The target was the universal stress protein of Clonorchis sinensis.

Target sequence: MGLHTTLRTLTFGGMATAPEVGAASAEEEPCAPEGRDSRIVMFPIDGSVHSERAFSWYVDNMRTPNDHAVFINVIEPVYSSPAFGMSMESPMQPDIARVMESSIASGKKLCQNKMKHAKELALPAQAFLHVDSRPGHAIIKALGGHNGDVIVMGSRGLGVIRRTFLGSVSDYVLHHSHVPVVIVPPPEEK

Starting minibinder sequence: DDDDDDDRKRTIKYIKLFTPALENDDDDSIITLKDEDGDVFRVHFDRRALIFLLVQLIIQLAQ

All structures were computer models, and every effect on binding was predicted from them rather than measured.

## Candidate 1: H44Q

The first edit, H44Q in the binder's second strand, reduced predicted binding. His44 had made backbone hydrogen bonds with target Leu129 and Val131 while resting against target His130. With glutamine, the binder could not be placed reliably. Glutamine can form the same backbone bonds, so a poorer side-chain fit beside His130 may have been responsible. The starting design remained the parent.

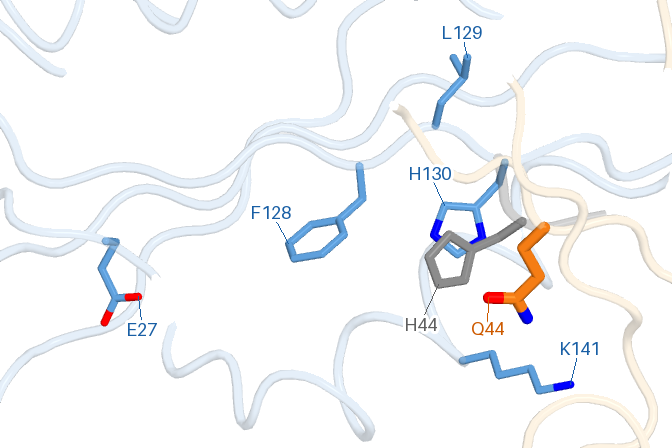
H44Q near target Leu129 and His130, with the old side chain in gray, the new one in orange and target residues in blue. Each close-up shows one of several predicted models, with close polar atoms joined by dashes; some don't hold up in repeat predictions, and the text doesn't count them.

## Candidate 2: R48P

With R48P in the binder's second helix, predicted binding was essentially unchanged. Arg48 had sat near the similarly charged target Arg134. Proline removed that pairing, and in a shifted pose binder Pro48 and Ala49 made backbone hydrogen bonds to target Tyr79, while binder Phe52 reached target Ile96. Proline's constraint on the backbone may have offset these additions. The edit was not kept.

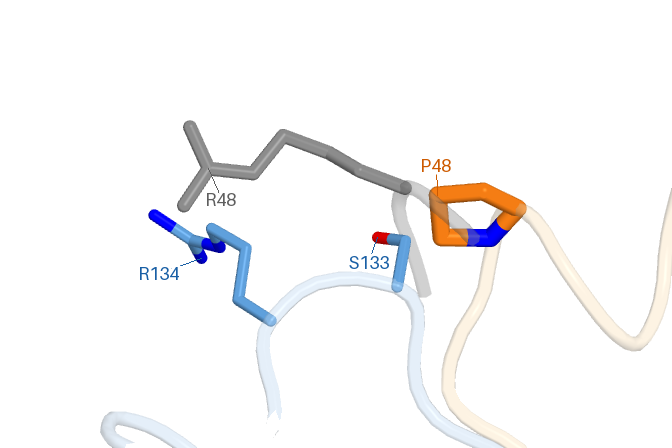
R48P beside target Ser133 and Arg134.

## Candidate 3: F52S

F52S, further along the same helix, gave a predicted gain. Both phenylalanine and serine touched target Tyr79, but the binder settled differently. Removing the rigid ring may have let the helix sit more comfortably against the tyrosine, although the contacts alone did not establish why. This candidate became the parent.

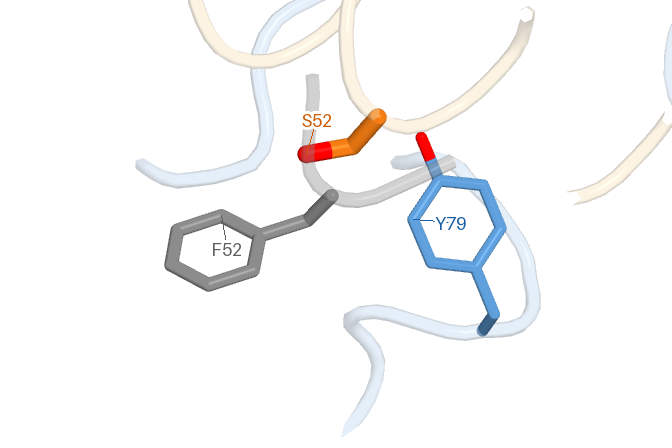
F52S next to target Tyr79.

## Candidate 4: L53Y

After the neighbouring edit L53Y, computed binding went up. Leu53 had contacted target Pro77, Tyr79 and Met100. Tyr53 lay against Tyr79, Ile96 and Met100 and retained a backbone hydrogen bond to Tyr79. Its broad aromatic ring plausibly filled this largely hydrophobic patch better. The pose also moved, bringing Arg10 of the binder's first helix against target Ala97. L53Y was carried forward with F52S.

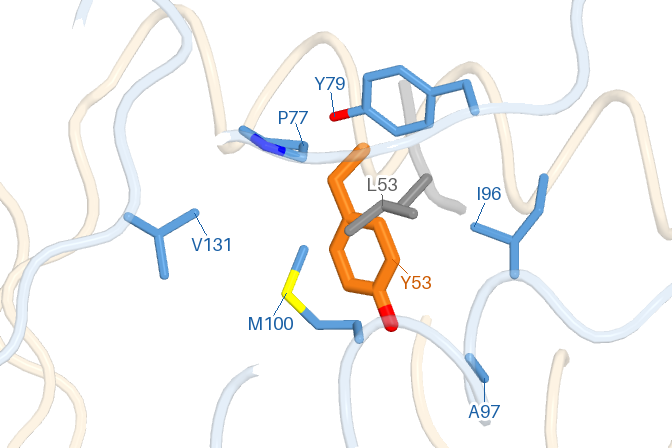
L53Y among target Pro77, Tyr79, Ile96 and Met100.

## Candidate 5: N24S and L33I

Pairing N24S in a loop with L33I in the first strand left the modelled interaction about as strong as the parent's. Asn24 had only grazed target His4 and Thr5, so serine gave up little. Ile33 met target Phe12 and Ile104 just as leucine had, suggesting that either aliphatic shape suited this spot. Neither edit was retained.

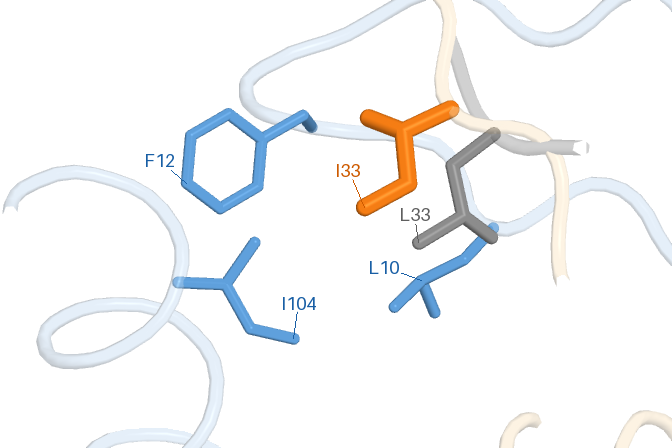
L33I with target Leu10, Phe12 and Ile104.

## Candidate 6: R10D and A49Y

R10D and A49Y together caused a large predicted loss. Binder Arg10 had lain along target Ala97 and Arg98 and formed a salt bridge with Glu101, while binder Ala49 had touched target Val131. No dependable pose emerged for the candidate. Aspartate could have repelled Glu101, and tyrosine could have overfilled the space around position 49, but the effects were not separated. Both edits were dropped.

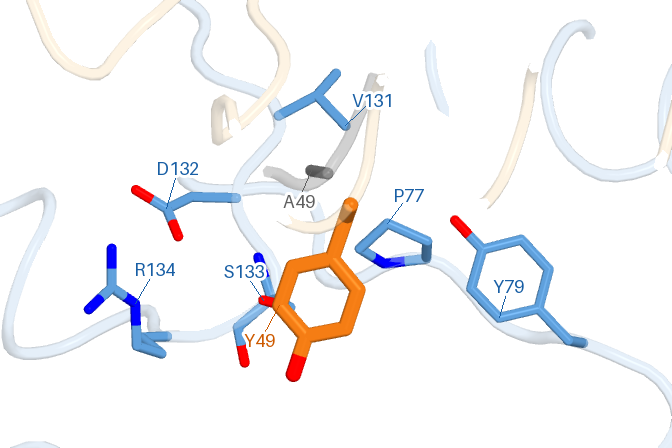
A49Y, with the variant laid onto the parent's pose, near target Pro77, Tyr79 and Val131.

## Candidate 7: T32M

The single edit T32M made the modelled interaction much weaker. Thr32, in the binder's first strand, had paired its backbone with that of target Leu10, whereas methionine found no lasting partner. The binder moved and formed some new contacts, but its Arg10 and Tyr14 both left target Ala97. Threonine's branched side chain favors extended strands, so it may have supported the original arrangement. The parent stayed as it was.

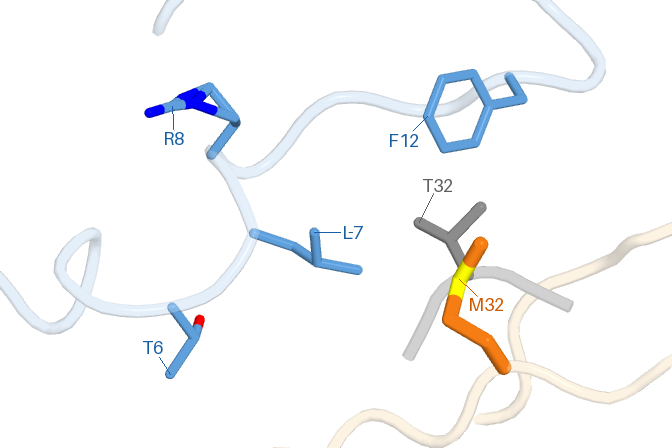
T32M near target Thr6, Leu7, Arg8 and Phe12.

## Candidate 8: F41L, S52P and Y53H

When F41L, S52P and Y53H were combined, computed binding fell sharply. Binder Phe41 had covered target Ile104 and Lys108, Ser52 had touched target Tyr79, and Tyr53 had spanned target Tyr79, Ile96 and Met100. The new complex was too uncertain to assign contacts. Smaller side chains at 41 and 53 may have buried less surface, and proline at 52 may have distorted the helix. All three edits were discarded.

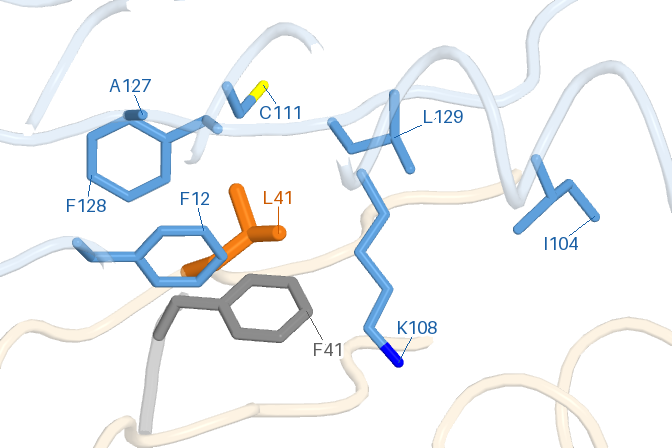
F41L among target Ile104, Lys108 and Leu129.

## Candidate 9: D7G and S52N

D7G with S52N was expected to reduce affinity greatly. Glycine lost the salt bridge from binder Asp7 to target Arg98, while Asn52 still met target Tyr79. The pose changed, and binder Arg10 and Tyr14 came away from target Ala97. Flexible glycine might have loosened the first helix, though a contribution from asparagine could not be excluded. The parent was retained.

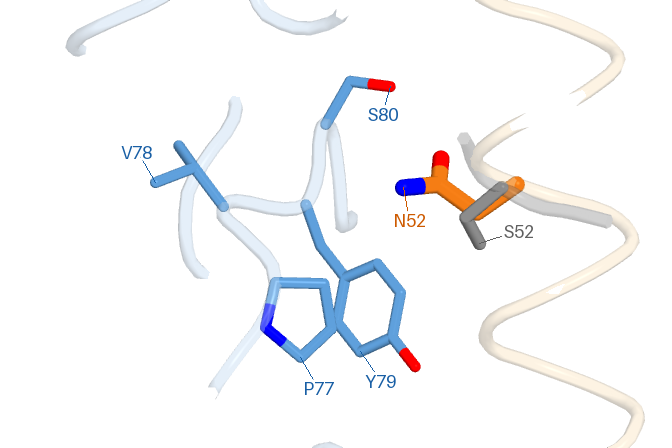
S52N near target Val78, Tyr79 and Ser80, with the parent laid onto the new pose.

## Candidate 10: E23H

E23H, in the binder's first helix, strongly reduced predicted binding. Neither glutamate nor histidine made a persistent contact with the target, so local contacts did not explain the result. The binder nevertheless shifted, taking its Arg10 off target Ala97 and placing its Asp28 near the like-charged target Asp132. The effect was presumably indirect, and the edit was set aside.

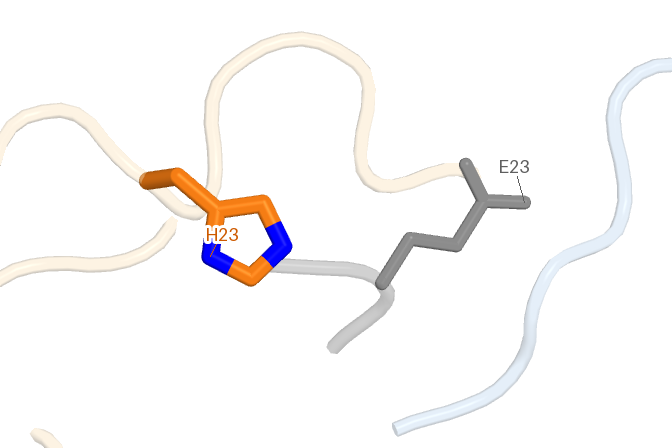
E23H, with the parent laid onto the new pose and no target residue close enough to draw.

## Candidate 11: D28W, E36S and F41Q

The combination of D28W, E36S and F41Q brought a large predicted loss. In the parent, Asp28 had formed a salt bridge with target Lys141, Glu36 had only brushed target Gly14, and Phe41 had leaned on target Ile104 and Lys108. The candidate had no reliable placement. Exchanging a hydrophobic ring for a polar amide was one plausible cost, but no edit could be blamed individually. None was kept.

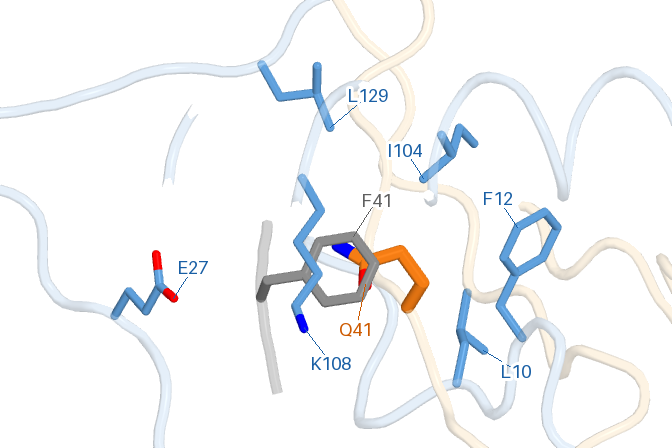
F41Q, with the variant superimposed on the parent's pose, near target Ile104, Lys108 and Leu129.

## Candidate 12: L17N, D39N and A49N

With L17N, D39N and A49N, the modelled interaction became far weaker. Binder Leu17 and Ala49 had made nonpolar contacts with target Leu10 and Val131, respectively, and Asp39 had paired with the charge of target Lys108. The binder's new position could not be determined. Asparagine, being polar but uncharged, probably substituted poorly in one or more of these roles. The parent was left intact.

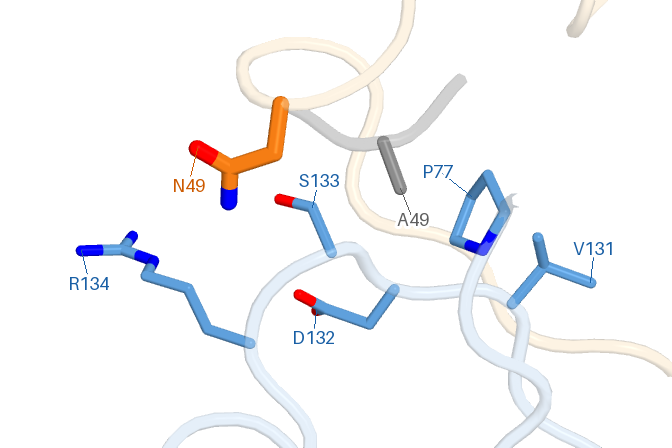
A49N near target Pro77, Val131 and Asp132.

## Candidate 13: H44T and A49V

H44T together with A49V improved predicted binding. Thr44 preserved the backbone hydrogen bonds to target Leu129 and Val131 and the contact with His130. Where Ala49 had touched target Val131, valine reached Pro77, Asp132 and Ser133. In the adjusted pose, binder Lys13 gained a salt bridge to target Glu101 and Tyr14 met target Met100, although Asp46 lost its bridge to target Arg134.

Threonine's preference for strands and valine's modest extra hydrophobic bulk could each have helped, but neither was tested alone. Both edits entered the new parent.

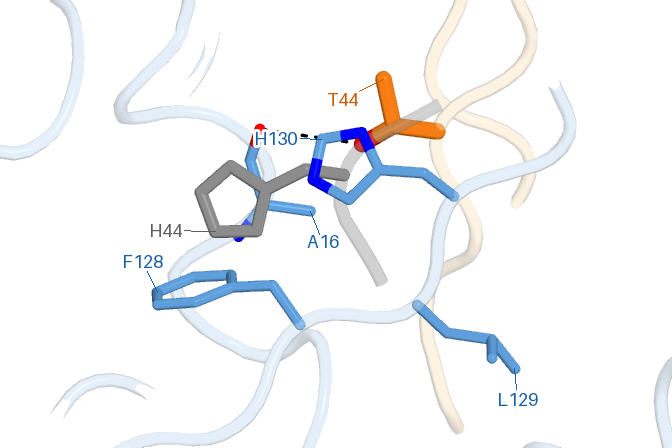
H44T alongside target Phe128, Leu129 and His130.

## Candidate 14: L17K, T44H and Y53L

L17K was combined with two reversions, T44H and Y53L, and computed binding went down steeply. Binder position 17 had no stable target contact before or after, and His44 kept the strand pairing. Leu53 held on to target Pro77, Tyr79 and Met100 but lost Ile96, while binder Arg10 slipped off target Ala97. This agreed with the earlier advantage of tyrosine at 53, without isolating it as the cause. The edits were rejected.

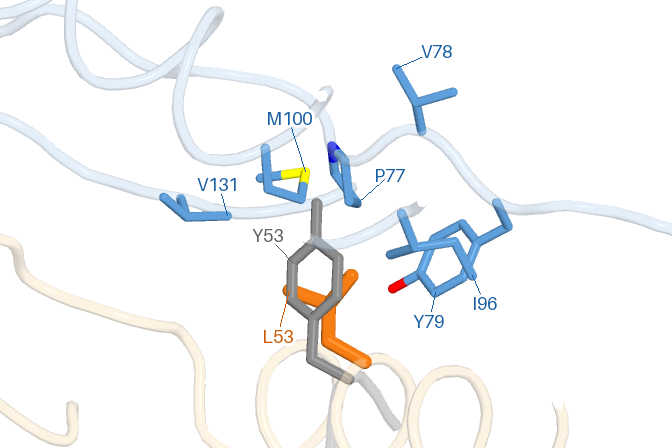
Y53L surrounded by target Pro77, Tyr79, Ile96 and Met100.

## Candidate 15: D7K, D27E and Q56L

D7K, D27E and Q56L were jointly expected to enhance affinity. Binder Asp7 had placed a negative charge beside target Asp95. Lysine kept that contact without the repulsion and hydrogen-bonded to the backbone of target Gln93. Glu27, like the aspartate before it, only skimmed target Lys141. Leu56 stayed against target Tyr79 but gave up glutamine's contact with Ile96.

Elsewhere, binder Arg10 gained a salt bridge to target Asp95, Val49 reached target Tyr79, and Tyr53 bonded to the backbone of target Val78, while Gln60 lost a hydrogen bond to target Asp95. Better charge matching and a more hydrophobic neighbour for Tyr79 were both plausible explanations. All three edits passed into the parent.

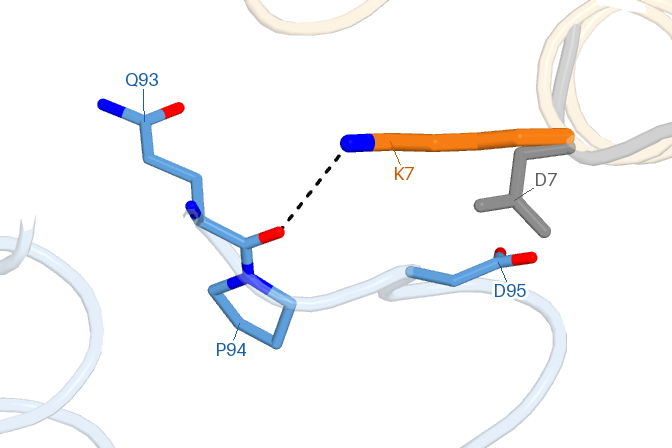
D7K near target Gln93, Pro94 and Asp95, with the earlier binder laid onto the new pose.

## Candidate 16: Q63L

At the binder's C-terminus, Q63L made no appreciable difference to predicted binding. Gln63 had hydrogen-bonded to target Gln93, and leucine made no consistent contact. A bond at a mobile chain end, where water competes for it, may have been worth little. The parent kept glutamine.

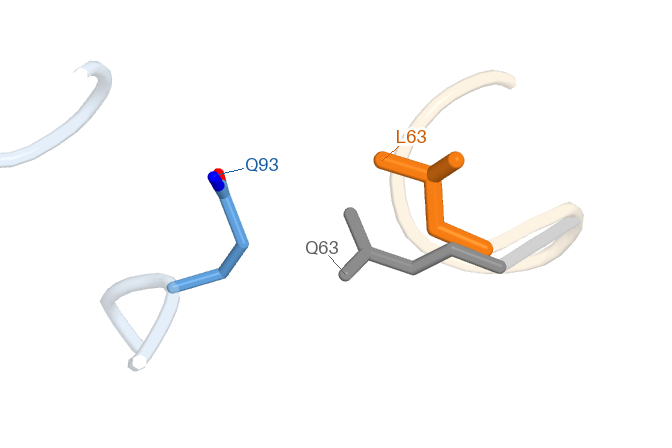
Q63L beside target Gln93.

## Candidate 17: F18L, D46N and S52R

After F18L, D46N and S52R, computed binding stayed roughly level. Leu18 lost the contact that phenylalanine had made with target Met100. Asn46 kept the backbone bond to target Val131, shedding both the salt bridges to Arg134 and Lys141 and the like-charge pairing with Asp132. Binder Glu27 took over those bridges, possibly compensating. Arg52 still touched target Tyr79, suggesting that a long, flexible side chain could fit there. The edits were not adopted.

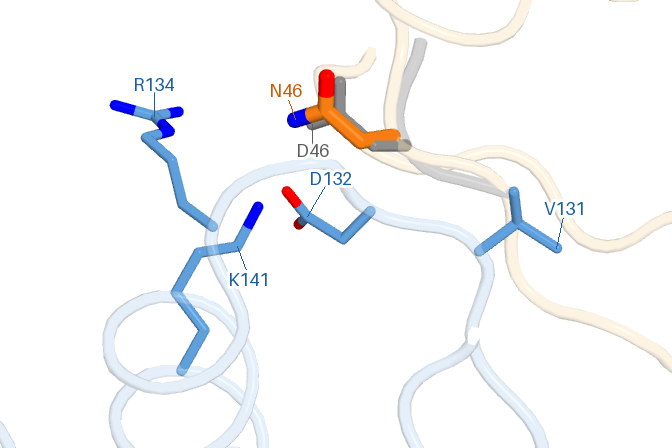
D46N among target Val131, Asp132, Arg134 and Lys141.

## Candidate 18: D28A

D28A left predicted binding about the same. Alanine gave up the salt bridge to target Lys141, and binder Asp46 lost its own bridge to that lysine. Binder Glu27 formed one instead, so neighbouring acids appeared able to stand in for each other. The parent was kept.

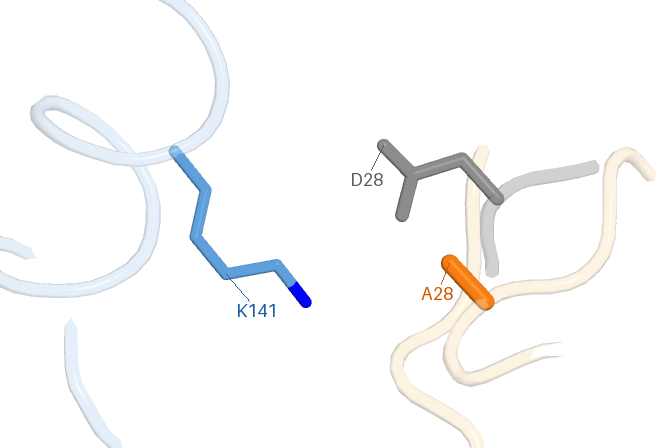
D28A next to target Lys141.

## The resulting design

Candidate 15 was the best design overall, with a large predicted gain over the start. It carried D7K, D27E, H44T, A49V, F52S, L53Y and Q56L, and its interface was modelled with confidence.

Final sequence: DDDDDDKRKRTIKYIKLFTPALENDDEDSIITLKDEDGDVFRVTFDRRVLISYLVLLIIQLAQ

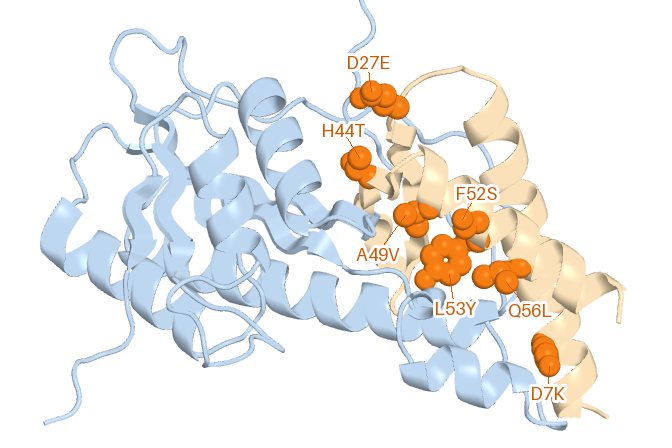
The final complex, with the target in pale blue, the binder in pale orange and side chains that differ from the start as orange spheres.

The predictions favored a binder whose second strand paired with target Leu129 and Val131 through the backbone at positions 44 and 46. Threonine suited position 44, alongside compact, hydrophobic valine at 49. Nonpolar Leu33, Phe41, Val43 and Phe45 covered the target surface around Met100, Ile104, Leu129 and Val131. On the second helix, the clearest single-edit preferences were tyrosine over leucine at 53 and serine over phenylalanine at 52, both facing target Tyr79.

Around this core, the models favored complementary charges: binder Lys7, Arg10 and Lys13 toward target Asp95 and Glu101, and acidic side chains toward target Lys108 and Lys141. Binder positions 28 and 63 tolerated the single edits tried. The predictions argued against glutamine at 44, methionine at 32 and histidine at 23. With less certainty, because the edits came in groups, they also argued against losing the aromatic ring at 41, placing an acid at 10, putting tyrosine or asparagine at 49, and introducing helix-disrupting glycine at 7 or proline at 52.